# Side-chain replacements in a nanobody against a Bacillales EthD domain-containing protein

The target is an EthD domain-containing protein from Bacillales, or possibly one domain of it: MAKMVIMYEEPKDKEKFDEHYFNVHVPLGRNIPNIIKDSVHRVVGSQNTQLNLYLITILEFENMEKLQKAFASPEAKLAEEDGQNFFQYLEKPPIISIID

The starting binder is this nanobody, numbered sequentially along its chain: QVQLVESGGGLVQAGGSLRLSCAASGRTYSIFIMAWFRQAPGKEREFVAAVNWRGNTDYADSVKGRFTISRDNAKNTVFLQMNSLKPEDTAVYYCAAGMAVDPGDAEEYASYWGQGTQVTVSS

The structures and effects on binding described here are inferred by computation, and none has been observed experimentally.

Round 1. We begin with Ser111Asp in the binder's CDR3, a replacement predicted to be severely damaging. The serine hydrogen-bonds to the backbone of target Phe71, and its own backbone bonds to target Lys77. With aspartate, no reliable binding pose emerges. Perhaps a charged group that cannot donate a hydrogen bond fits badly so close to the target's main chain. The starting design remains our baseline, the best design so far.

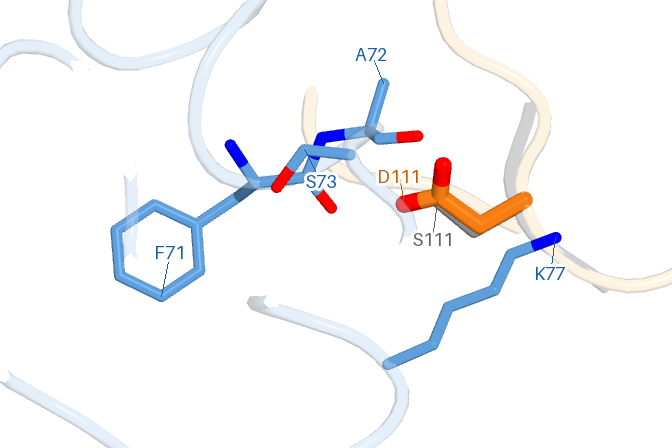
Ser111Asp laid onto the earlier pose near target Phe71, Ala72 and Lys77, with the old side chain gray, the new one orange and target residues blue. Each close-up shows one of several predicted models, with close polar atoms joined by dashes; the discussion ignores those that don't recur across predictions.

Round 2. Arg27His, in CDR1, gives a better predicted binder. Arginine lies against target Phe87 and hydrogen-bonds to its backbone. Histidine gives up that bond but touches both Phe87 and Pro94, while binder Tyr29 loses contact with Phe87. A compact ring may suit this nonpolar patch better than a long, charged chain. His27 joins the baseline.

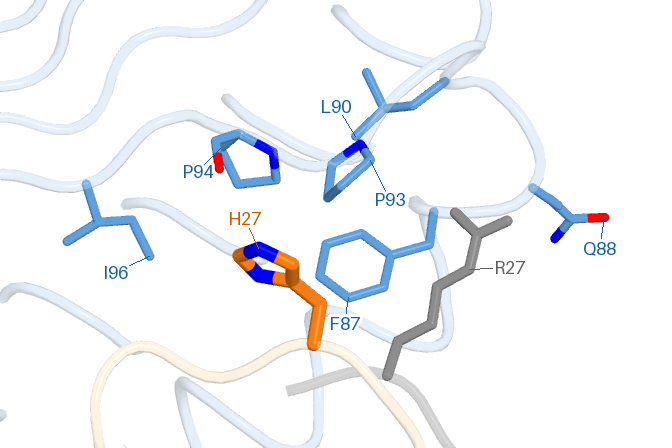
Arg27His beside target Phe87, Pro93 and Pro94.

Round 3. For Tyr112Arg, in CDR3, the predicted effect is positive. Both side chains rest against Lys77 and Glu80 on a target helix, but tyrosine's hydrogen bond to Glu80 becomes a salt bridge, a likely source of the gain. Binder Val2 now touches Glu80 and binder Ser111 touches target Ala72, although binder Ser30 loses its bond to Glu80. We carry Arg112 forward.

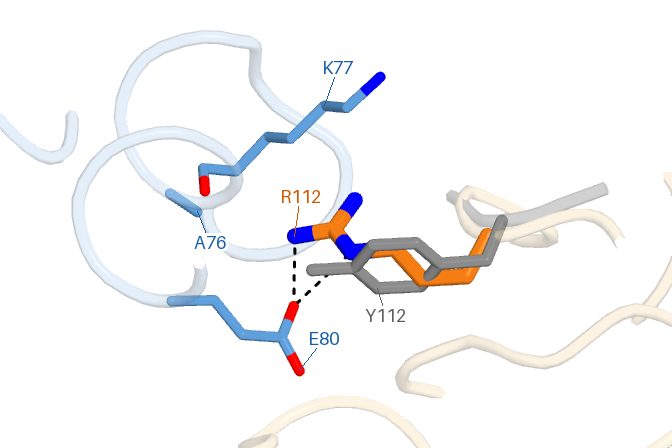
Tyr112Arg with target Ala76, Lys77 and Glu80.

Round 4. Tyr29Asn, in CDR1, is predicted to be damaging. In the current baseline, this tyrosine occupies a largely hydrophobic pocket lined by target Met4, Ile6, His25, Phe71, Glu80 and Ile96. It hydrogen-bonds to His25 and, through its backbone, to Glu80. Asparagine retains only the contact with Ile96, presumably being too small and polar to fill the space. Tyrosine stays.

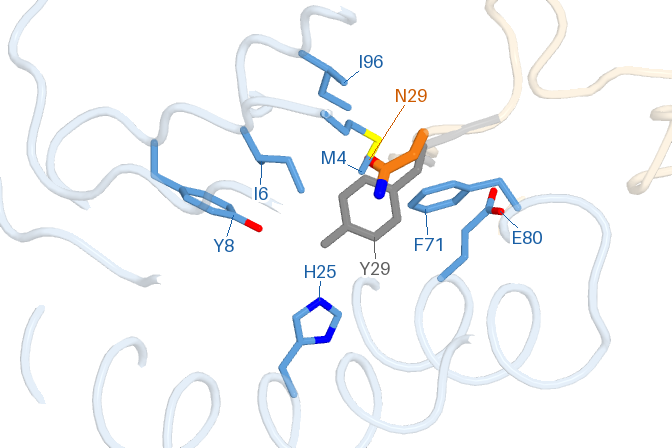
Tyr29Asn among target Met4, Ile6, His25, Phe71, Glu80 and Ile96.

Round 5. His27Arg restores the original CDR1 residue and yields a poorer predicted binder. With Arg112 present, the histidine hydrogen-bonds to target Tyr8 and nestles against Gly83, Phe86, Phe87 and Pro94. Arginine reaches only Phe87 and Pro93, and binder Gln1 loses its backbone bond to target Gln84. This agrees with round 2, and we keep histidine.

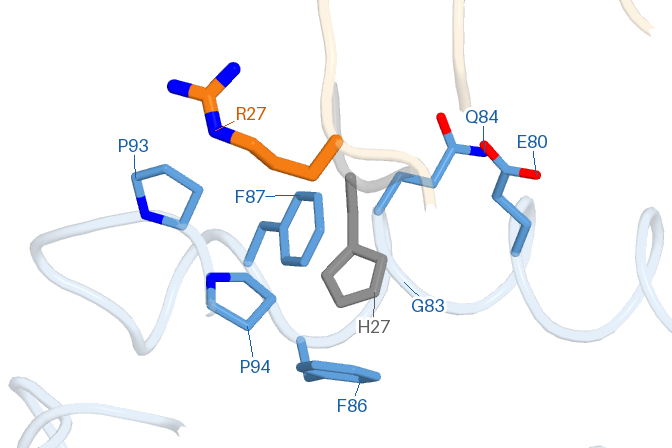
His27Arg near target Gly83, Phe86, Phe87, Pro93 and Pro94.

Round 6. With Arg112Lys in CDR3, the predicted effect is negative. Lysine preserves the salt bridge to target Glu80 but loses arginine's packing against Lys77 and Glu80, and binder Ser111 parts from target Ala72. Charge alone seems insufficient, and arginine's broad, flat end probably supplies useful surface. The baseline is unchanged.

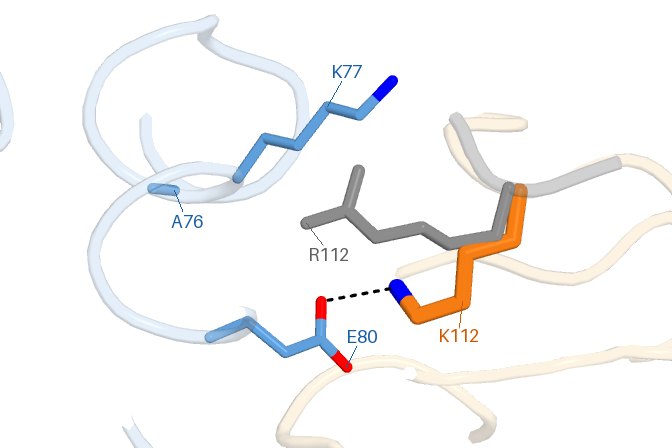
Arg112Lys next to target Lys77 and Glu80.

Round 7. Phe32Pro, in CDR1, is predicted to be highly damaging. Phenylalanine covers Ile96 and Ile98 on a target strand, whereas proline only grazes Ile98. Binder Trp53 picks up Ile98 and binder Ser30 bonds to target Glu80, but binder Gln1 loses target Gln84. The missing hydrophobic cover is a likely cause, though proline may also distort the loop. We retain Phe32.

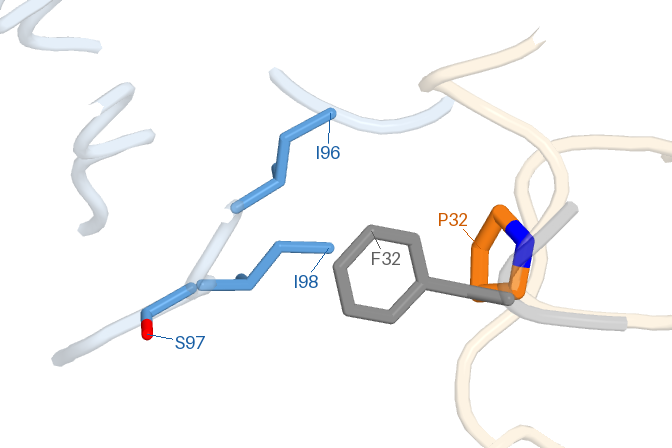
Phe32Pro opposite target Ile96, Ser97 and Ile98.

Round 8. Thr28Ile, in CDR1, is predicted to be tolerated, with no clear change. Threonine touches target Glu80 and hydrogen-bonds to it, while isoleucine keeps only the touch. Binder Met99 also loses contact with target Gln68. Threonine's hydrogen bond appears dispensable, but without a gain the baseline stands.

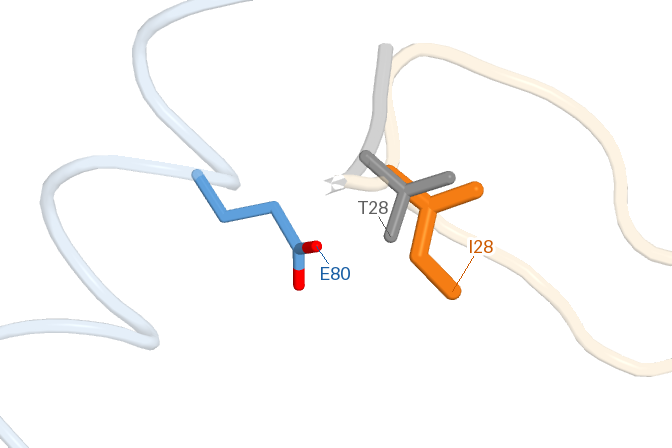
Thr28Ile beside target Glu80.

Round 9. Tyr109Phe, in CDR3, makes a much poorer predicted binder. Tyrosine leans on Gln68 and Lys69 of a target helix, and phenylalanine finds no consistent contact with the target. The missing hydroxyl may matter beside these polar residues, but it has no identified hydrogen bond to the target, so the contacts leave the size of the loss unexplained. Tyr109 remains.

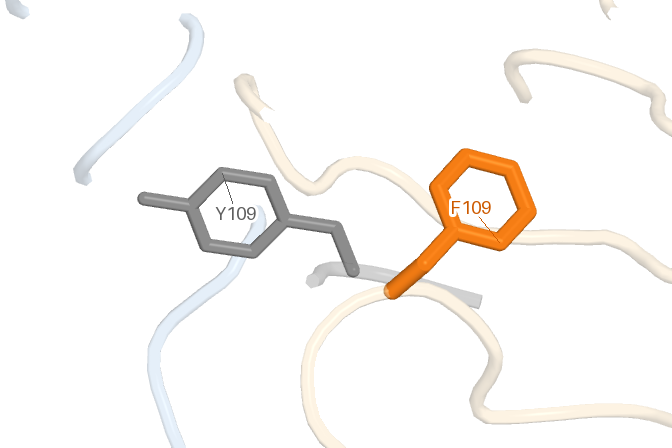
Tyr109Phe, with the old binder laid onto the new pose and no target residue near enough to draw.

Round 10. Arg112Gln, in CDR3, has a negative predicted effect. Glutamine offers target Glu80 a hydrogen bond in place of the salt bridge and loses the packing on Lys77 and Glu80. Binder His27 and Ser30 gain bonds to target Gln84 and Glu80, respectively, while binder Met99 and Ser111 lose contacts. We keep arginine, the only residue tried here that combines positive charge with packing.

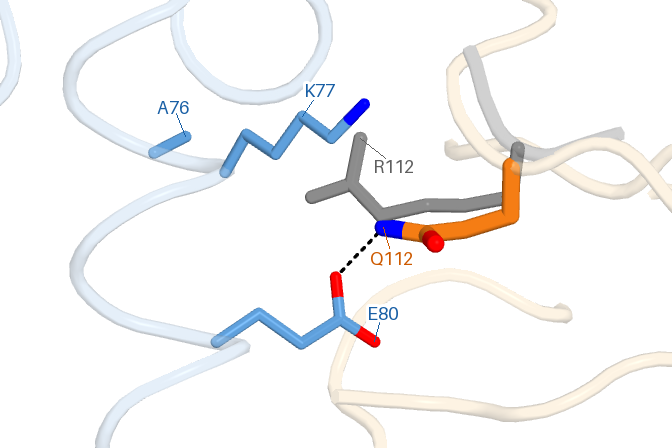
Arg112Gln facing target Lys77 and Glu80.

Round 11. For Phe32Val, in CDR1, the predicted effect is strongly negative. Like proline, valine leaves target Ile96 and scarcely reaches Ile98. Because it lacks proline's backbone constraint, the shared result points toward lost size and reach. Phenylalanine stays in the baseline.

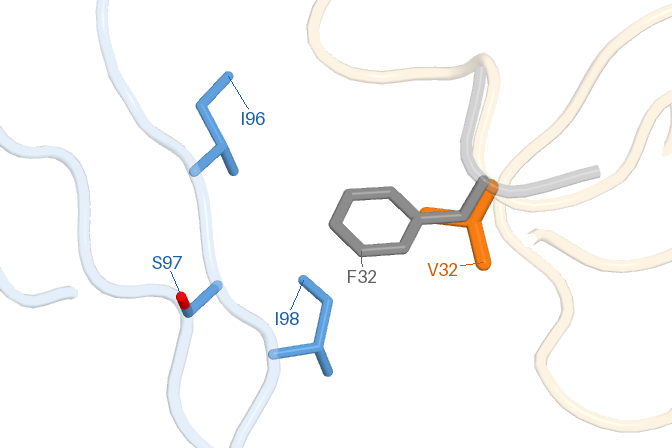
Phe32Val across from target Ile96 and Ile98.

Round 12. Met99Val, in CDR3, is predicted to be advantageous. Methionine spreads across target Met4, Leu67, Gln68, Phe71 and Ile98, while valine touches just Met4 and Phe71. However, binder Phe32 now reaches Met4, and binder Ser30 bonds to target Glu80. A compact hydrophobic residue may let CDR1 settle more closely, even as its own contacts shrink. Val99 enters the baseline.

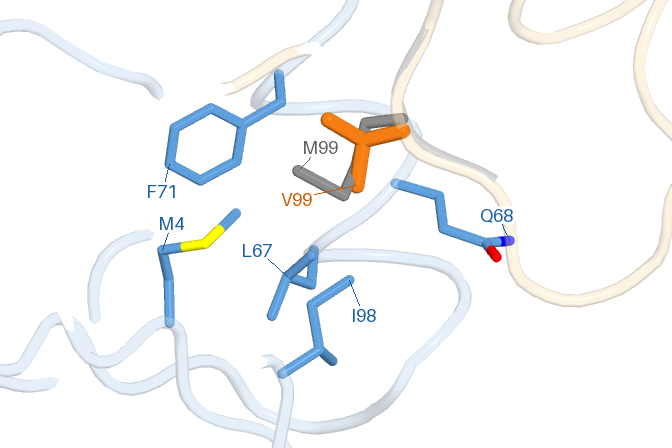
Met99Val among target Met4, Leu67, Gln68, Phe71 and Ile98.

Round 13. Tyr29Trp, in CDR1, leaves predicted binding about the same. Tryptophan keeps tyrosine's contacts with target Ile6, Phe71, Glu80 and Ile96, along with the backbone bond to Glu80. It trades the hydrogen bond to His25 for packing and adds Ala79. Binder Gln1 gains target Glu81, while binder Val99 loses target Met4. Considering asparagine too, aromatic bulk seems more important than the hydroxyl. We stay with tyrosine.

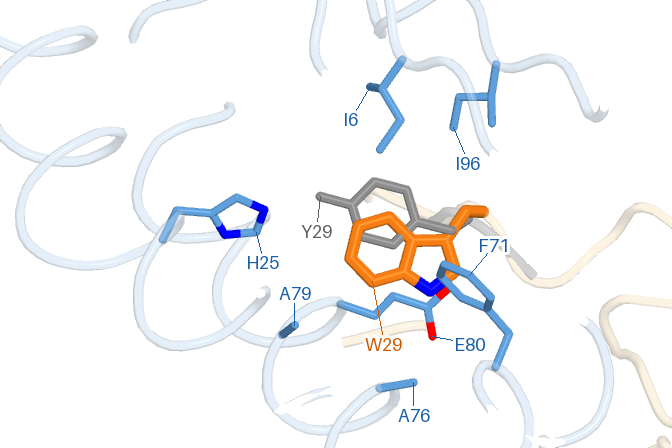
Tyr29Trp surrounded by target Ile6, His25, Phe71, Ala79, Glu80 and Ile96.

Round 14. Val99Ser, in CDR3, produces a far poorer predicted binder. Serine still touches target Phe71 and adds a hydrogen bond to the backbone of Gln68, but it loses Met4. CDR1 contacts shift as well: binder Ser30 loses its bonds to target Glu80, and binder His27 exchanges target Pro94 for the Glu80 backbone. This position apparently needs nonpolar character as well as modest size. Valine is retained.

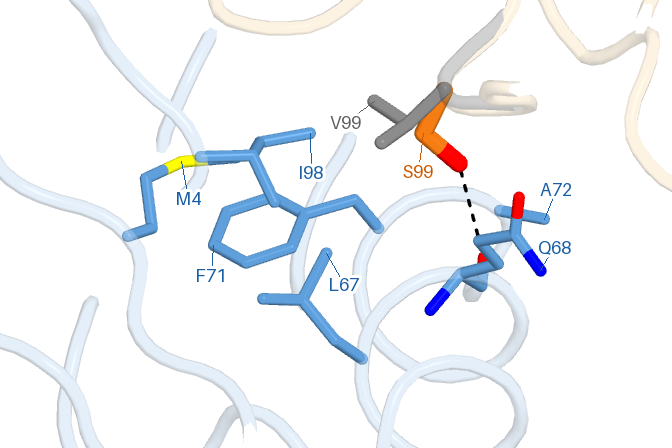
Val99Ser near target Met4, Gln68 and Phe71.

Round 15. Ser30Gly, in CDR1, is predicted to be tolerated, neither helping nor hurting noticeably. Serine bonds to target Glu80 through both side chain and backbone, whereas glycine merely brushes Ile96. Binder His27 picks up Glu80, which may compensate, though binder Tyr29 and Phe32 lose target Ile96 and Met4, respectively. The baseline keeps serine.

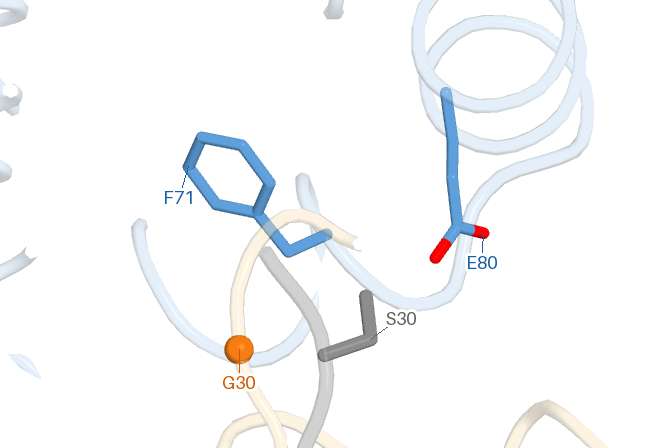
Ser30Gly with target Phe71 and Glu80.

Round 16. Thr28Tyr, in CDR1, is predicted to be advantageous. Threonine touches only target Glu80. Tyrosine extends to Ile6, His25, Phe86, Phe87, Pro94 and Ile96, hydrogen-bonds to Tyr8 and His25, and still holds Glu80 through packing and a backbone bond. Binder His27 gives up target Gly83, Phe86 and Pro94, while binder Tyr29 shifts to bond with the backbones of target Ala76 and Glu80. The gain plausibly comes from filling a pocket that threonine and isoleucine do not reach. We adopt Tyr28.

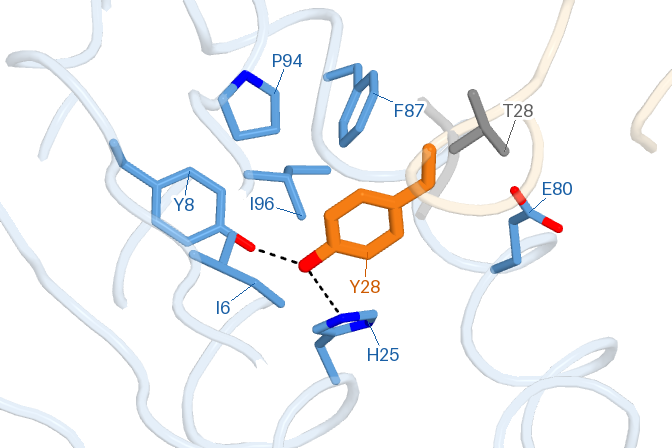
Thr28Tyr amid target Ile6, Tyr8, His25, Glu80, Phe87, Pro94 and Ile96.

The best design overall carries Arg27His/Thr28Tyr/Met99Val/Tyr112Arg. It is a far better predicted binder than the start, and its interface is modelled with confidence.

Its sequence is: QVQLVESGGGLVQAGGSLRLSCAASGHYYSIFIMAWFRQAPGKEREFVAAVNWRGNTDYADSVKGRFTISRDNAKNTVFLQMNSLKPEDTAVYYCAAGVAVDPGDAEEYASRWGQGTQVTVSS

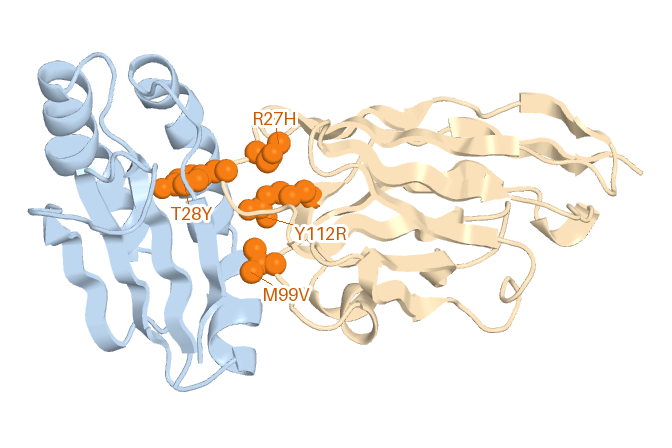
The final complex, with the target pale blue, the binder pale orange and side chains that differ from the start as orange spheres.

So what does this target want? The predictions favor large aromatic residues in CDR1. Binder Tyr28 fills the pocket around target Ile6, Tyr8 and His25, a tyrosine or tryptophan at 29 covers target Phe71 and Ile96, and binder Phe32 spans target Met4, Ile96 and Ile98. Histidine is preferred to arginine at 27, although that comparison precedes the arrival of Tyr28. Binder position 30 appears more forgiving.

In CDR3, the predictions favor a compact hydrophobic residue at 99 against target Phe71, serine at 111, tyrosine at 109 beside target Gln68 and Lys69, and arginine at 112 to pair with target Glu80 and lie along Lys77. They argue against shrinking the aromatics at 29 or 32, putting serine at 99 or aspartate at 111, removing the hydroxyl at 109, or substituting lysine or glutamine at 112.